# Editing a minibinder against a LuxR family transcriptional regulator

Target, a LuxR family transcriptional regulator from Enterobacteriaceae: MDIPNINGRTAEIVILSTDTYLKEGLARTIAETIEVTGQEVIHRGHDFYRISLTGRSLFSPDRGDILLMDERIFTDPSLRQTALSDRMAKACHRAVMLTAGSQNFCGEHHLNISLSMVAIGHYLSWLFSAEAPHRLSLHEILRPLSANQKFLLGLLSEGRTLREAALRMHCNIKSLYQLRRLYCQRLGINTLSEMRCFMGFYRFMVYHEGRYVGITN

Starting binder: DDFDDDVAFEILLLVILFVEESKDDGDDDDDDDDDKEIEELLEEFLEFLIPFSGSDEVLSLFRNFFNRFRR

The site is a largely helical surface where target residues such as L153, Y183, M195 and M199 provide nonpolar contacts and R80, R180, R186 and R196 supply positive charge. The binder's first helix lies across it, with the second and third helices touching its flanks. Nothing here is measured: all structures and effects are computed predictions.

Each round is compared with the parent sequence, the best design up to that point. Residues numbered up to 71 belong to the binder, and higher numbers to the target.

## Round 1: E40G and L41D

With E40G and L41D, the binder is predicted to bind much more weakly, and the parent sequence stays. In helix 2, E40 forms a salt bridge with target R80, while L41 rests against L192 and M195. The variant cannot be placed reliably. Glycine may loosen the helix, and aspartate puts charge against nonpolar side chains, so either could be responsible.

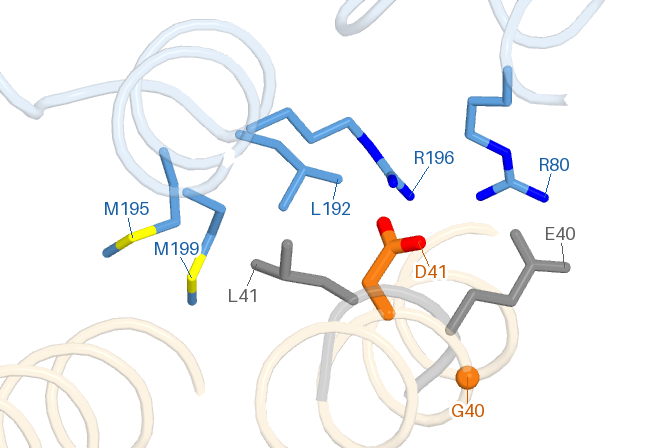
E40G and L41D overlaid on the parent pose near R80, L192 and M195, with old side chains gray, new ones orange and target residues blue. Each close-up shows one of several predicted models, with close polar atoms joined by dashes; the discussion ignores those that don't recur across predictions.

## Round 2: I11L

I11L raises computed binding and enters the parent sequence. This helix 1 position keeps its contacts with target L142 and F198 but gives up Y202. The contacts alone do not explain the gain, although leucine generally suits a helix better than the beta-branched isoleucine.

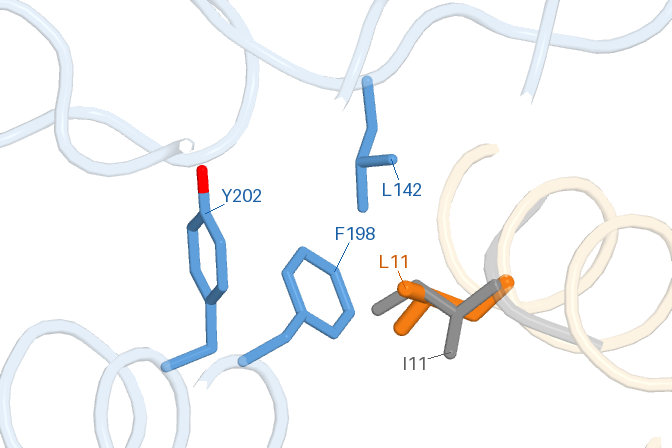
I11L beside target L142, F198 and Y202.

## Round 3: F18L and E21Q

The predicted effect of F18L with E21Q is positive, and both are carried forward. In helix 1, F18 touches target I189, T191, L192 and M195, whereas the smaller L18 meets N190, T191 and M195. Q21 keeps the glutamate's contact with R180 and adds a hydrogen bond to the N190 backbone. Leucine may fit this loop more easily, and the amide can donate a hydrogen bond where a carboxylate cannot, but their contributions are not separated.

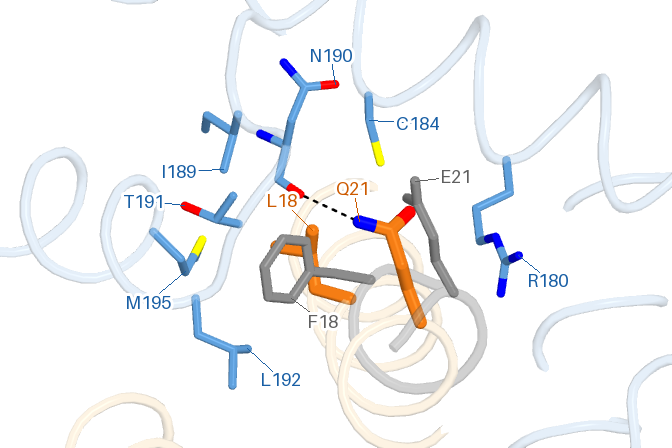
F18L and E21Q with target R180, M195 and the I189 to L192 stretch.

## Round 4: E37M

E37M leaves computed binding about level and is not adopted. In helix 2, E37 makes a hydrogen bond with target R196, which methionine only grazes. That polar contact appears dispensable.

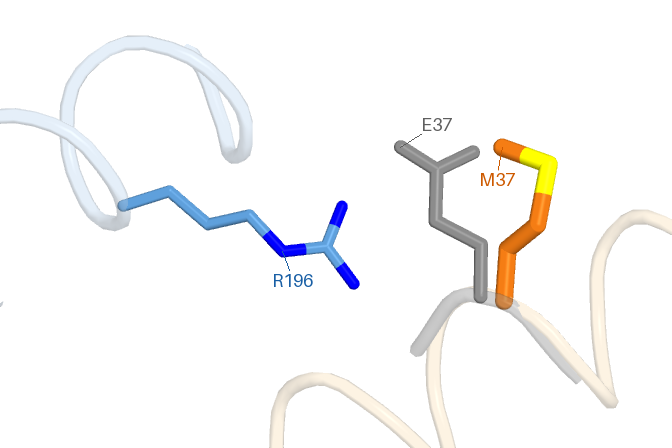
E37M next to target R196.

## Round 5: N64H and R68T

N64H and R68T together have no clear predicted effect, so the parent sequence stands. In helix 3, R68 lies against target E158 and hydrogen-bonds to its backbone, while the shorter threonine hardly reaches it. H64 picks up contact with E158, where N64 only brushes S157. The changes may offset each other, or this edge may contribute little.

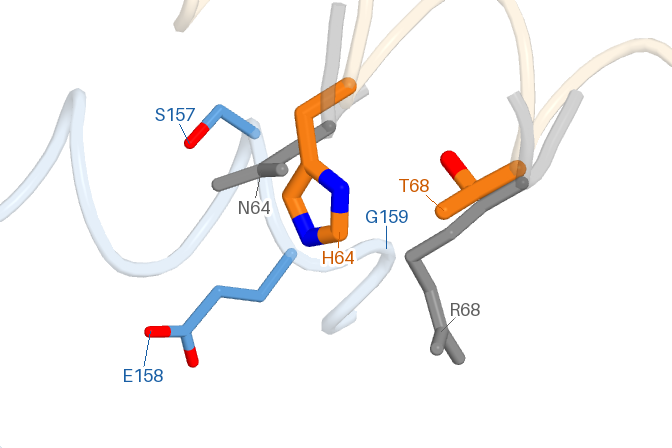
N64H and R68T alongside target S157, E158 and G159.

## Round 6: F48I and L61S

Computed binding goes down sharply with F48I and L61S, and both are discarded. In helix 2, F48 covers target F198, M199 and Y202, and isoleucine loses F198. In helix 3, L61 contacts L153 and S157, while serine only skims S157. Both edits shrink a hydrophobic side chain, so reduced nonpolar burial is a likely cause.

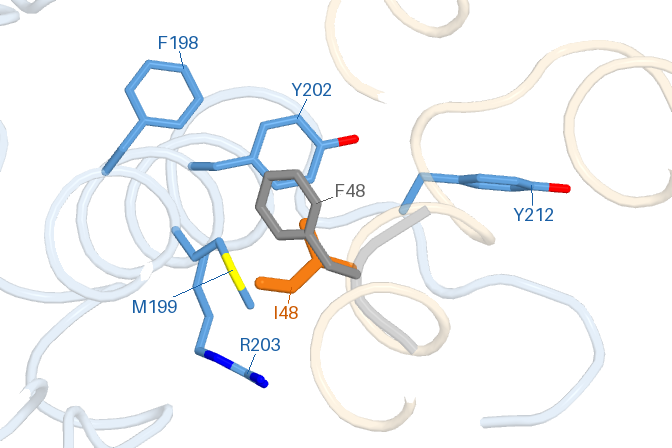
F48I facing target F198, M199 and Y202.

## Round 7: F9Q and P51E

The variant with F9Q and P51E is predicted to bind more tightly and becomes the parent sequence. In helix 1, Q9 retains the phenylalanine's contacts with target L145 and L153, losing K150. P51 has no stable target contact, but E51 forms a salt bridge with R203, which neighboring F52 now also touches. The new charge pair and the removal of a proline from helix 2 are plausible reasons, though neither edit is tested alone.

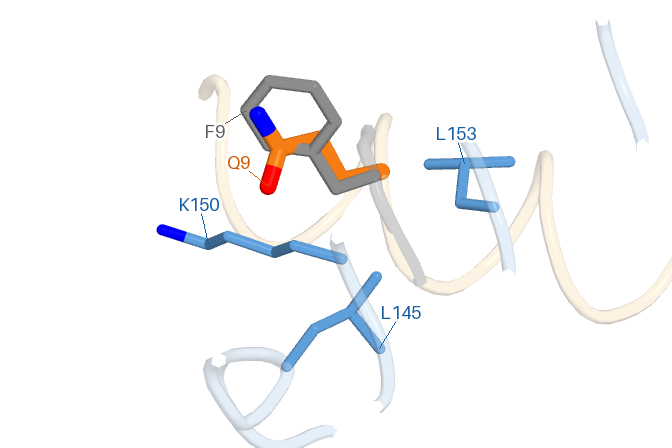
F9Q near target L145, K150 and L153.

## Round 8: V15M and E44M

V15M with E44M scores about the same as the parent sequence in the prediction, and neither is kept. M15, in helix 1, contacts target M195 as valine does. In helix 2, M44 trades the glutamate's salt bridges with R80 and R196 for packing against R196 and M199, and E37 also loses its bonds to R196. The added packing may compensate for the lost charge pairs.

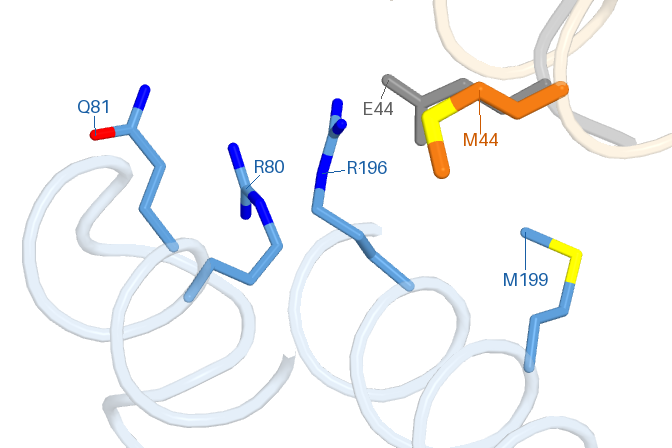
E44M among target R80, R196 and M199.

## Round 9: L18Y and I38L

L18Y and I38L have a strongly negative predicted effect and are dropped. Y18 keeps most of the leucine's contacts, including target C184, I189 and M195, and adds hydrogen bonds to the backbone of T191 and L192. Position 38, in helix 2, only grazes L192 with either side chain. These contacts do not account for the loss. A ring may be too bulky at 18, which would agree with round 3, but I38L cannot be excluded.

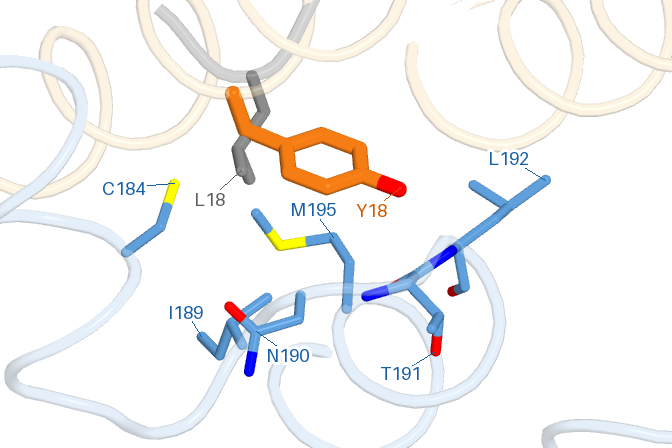
L18Y against target C184, M195 and the I189 to L192 stretch.

## Round 10: L14M and V15I

With L14M and V15I, computed binding goes down, leaving the parent sequence in place. In helix 1, L14 sits among target Y183, C184, L187 and I189, and methionine loses C184. I15 has less contact with M195 than valine does, and Q21 loses its hydrogen bond to N190. Shape therefore seems to matter here even when the side chains remain hydrophobic.

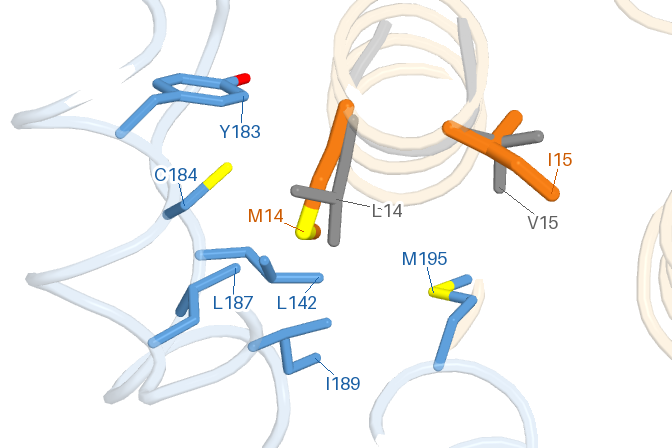
L14M and V15I with target Y183, C184, L187, I189 and M195.

## Round 11: L18K and F65H

The L18K and F65H variant is predicted to bind far more weakly and is set aside. No dependable pose emerges. Lysine brings charge to the position where leucine meets target C184, I189 and M195, which is probably costly. Histidine may also contribute, since it replaces a helix 3 phenylalanine that lies against S157 and shares a backbone hydrogen bond with it.

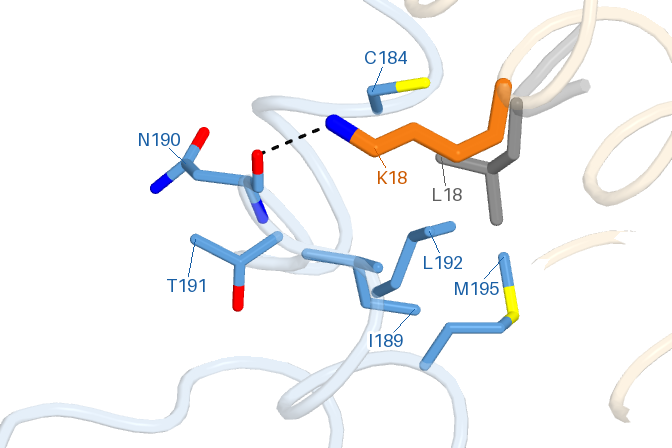
L18K beside target C184, I189 and M195.

## Round 12: V15E and L41P

V15E with L41P scores far below the parent sequence in the prediction, and neither edit survives. V15 and L41 both contact target M195, with L41 also reaching L192 and R196. The variant's placement is uncertain. Glutamate adds charge at a nonpolar contact and proline probably disrupts helix 2, so either could explain the result.

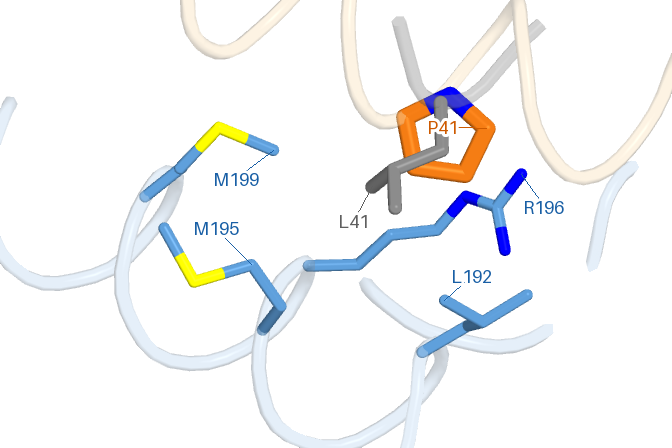
L41P overlaid on the parent pose near target L192, M195 and R196.

## Round 13: F3Q and F52Y

The predicted effect of F3Q and F52Y is negative, so the parent sequence is retained. F3, in the N-terminal loop, rests on target Y202, whereas glutamine only brushes H139. In helix 2, Y52 keeps Y202 and V206 but loses R203. E10 also loses its hydrogen bonding to Y183. Thinner aromatic cover around Y202 may underlie the decline.

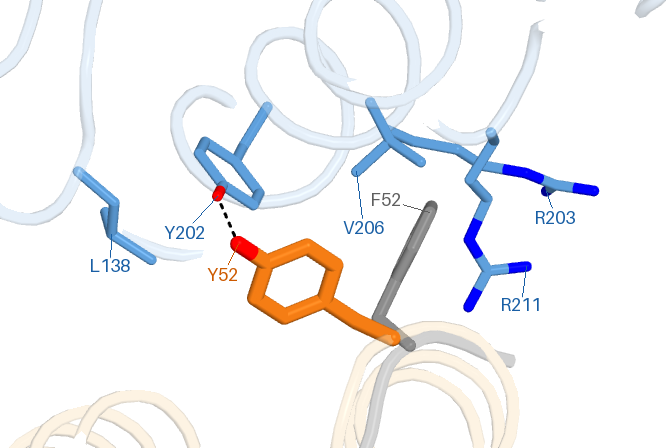
F52Y with target Y202, R203 and V206.

## Round 14: E44K and F48L

E44K and F48L lower computed binding greatly and are not carried forward. The variant has no reliable pose. Lysine replaces the salt bridges to target R80 and R196 with likely repulsion, which could explain why methionine is tolerated here and lysine may not be. Leucine also removes the ring lying on M199 and Y202, a possible cause shared with round 6.

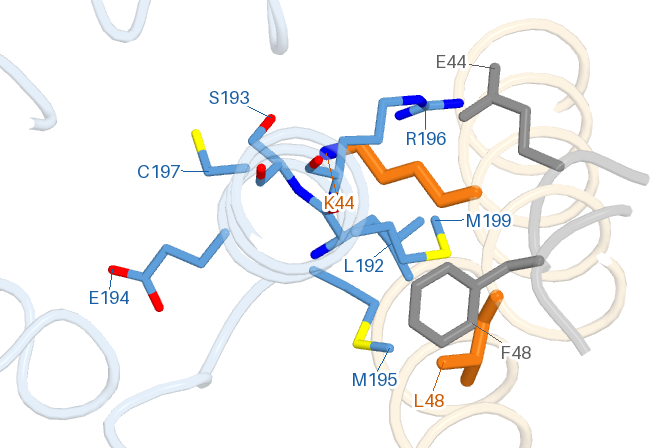
E44K and F48L overlaid on the parent pose near target M195, R196 and M199.

## Round 15: L14D and E51R

With L14D and E51R, predicted binding is much weaker, and the parent sequence is unchanged. D14 forms a salt bridge with target R180 but gives up the leucine's packing against Y183, C184, L187 and I189. R51 turns the salt bridge with R203 into a close approach of like charges, and E10 loses its hydrogen bonding to Y183. The new ion pair apparently cannot offset these losses.

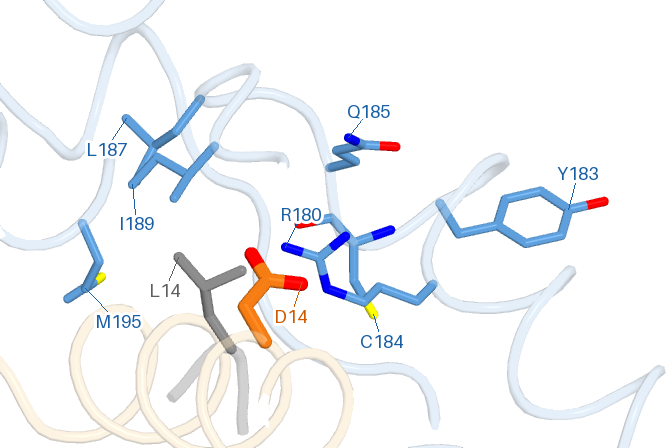
L14D with target R180, Y183, C184, L187 and I189.

## The final design and what the target favors

The best design is the round 7 sequence, which carries F9Q, I11L, F18L, E21Q and P51E. It scores far above the start in predicted binding, and its modelled interface is confident.

Final binder: DDFDDDVAQELLLLVILLVEQSKDDGDDDDDDDDDKEIEELLEEFLEFLIEFSGSDEVLSLFRNFFNRFRR

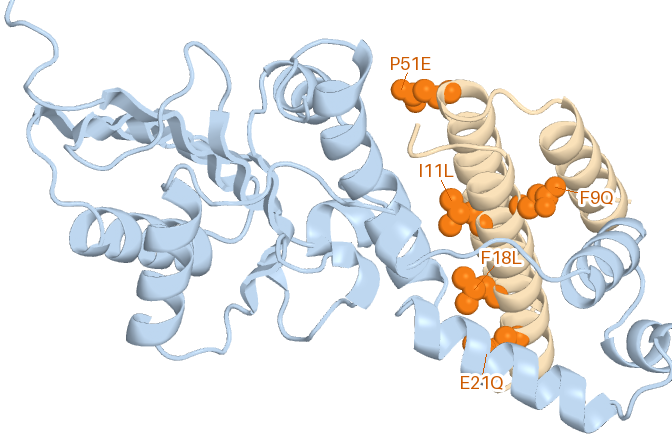
The final complex, with the target pale blue, the binder pale orange and side chains that differ from the start as orange spheres.

The predictions favor an aliphatic face on binder helix 1: L11 against target L142 and F198, L14 against Y183 and L187, V15 against M195, and L18 beside I189. They also favor keeping L41 near L192 and M195, phenylalanines at 3, 48 and 52 around Y202, and L61 on L153. Most of these preferences come from paired edits and remain inferences.

Around this core, the favored design places acids opposite target arginines, with E44 near R80 and R196 and E51 near R203, and uses Q21 to reach the N190 backbone. E10, which is never edited, pairs with R186. Positions 9, 37, 64 and 68 appear more permissive, and 44 seems to accept methionine.

The predictions argue against charge at 14, 15, 18 or 41, positive side chains at 44 or 51, a bulky ring at 18, smaller side chains at 48 and 61, and proline or glycine within helix 2.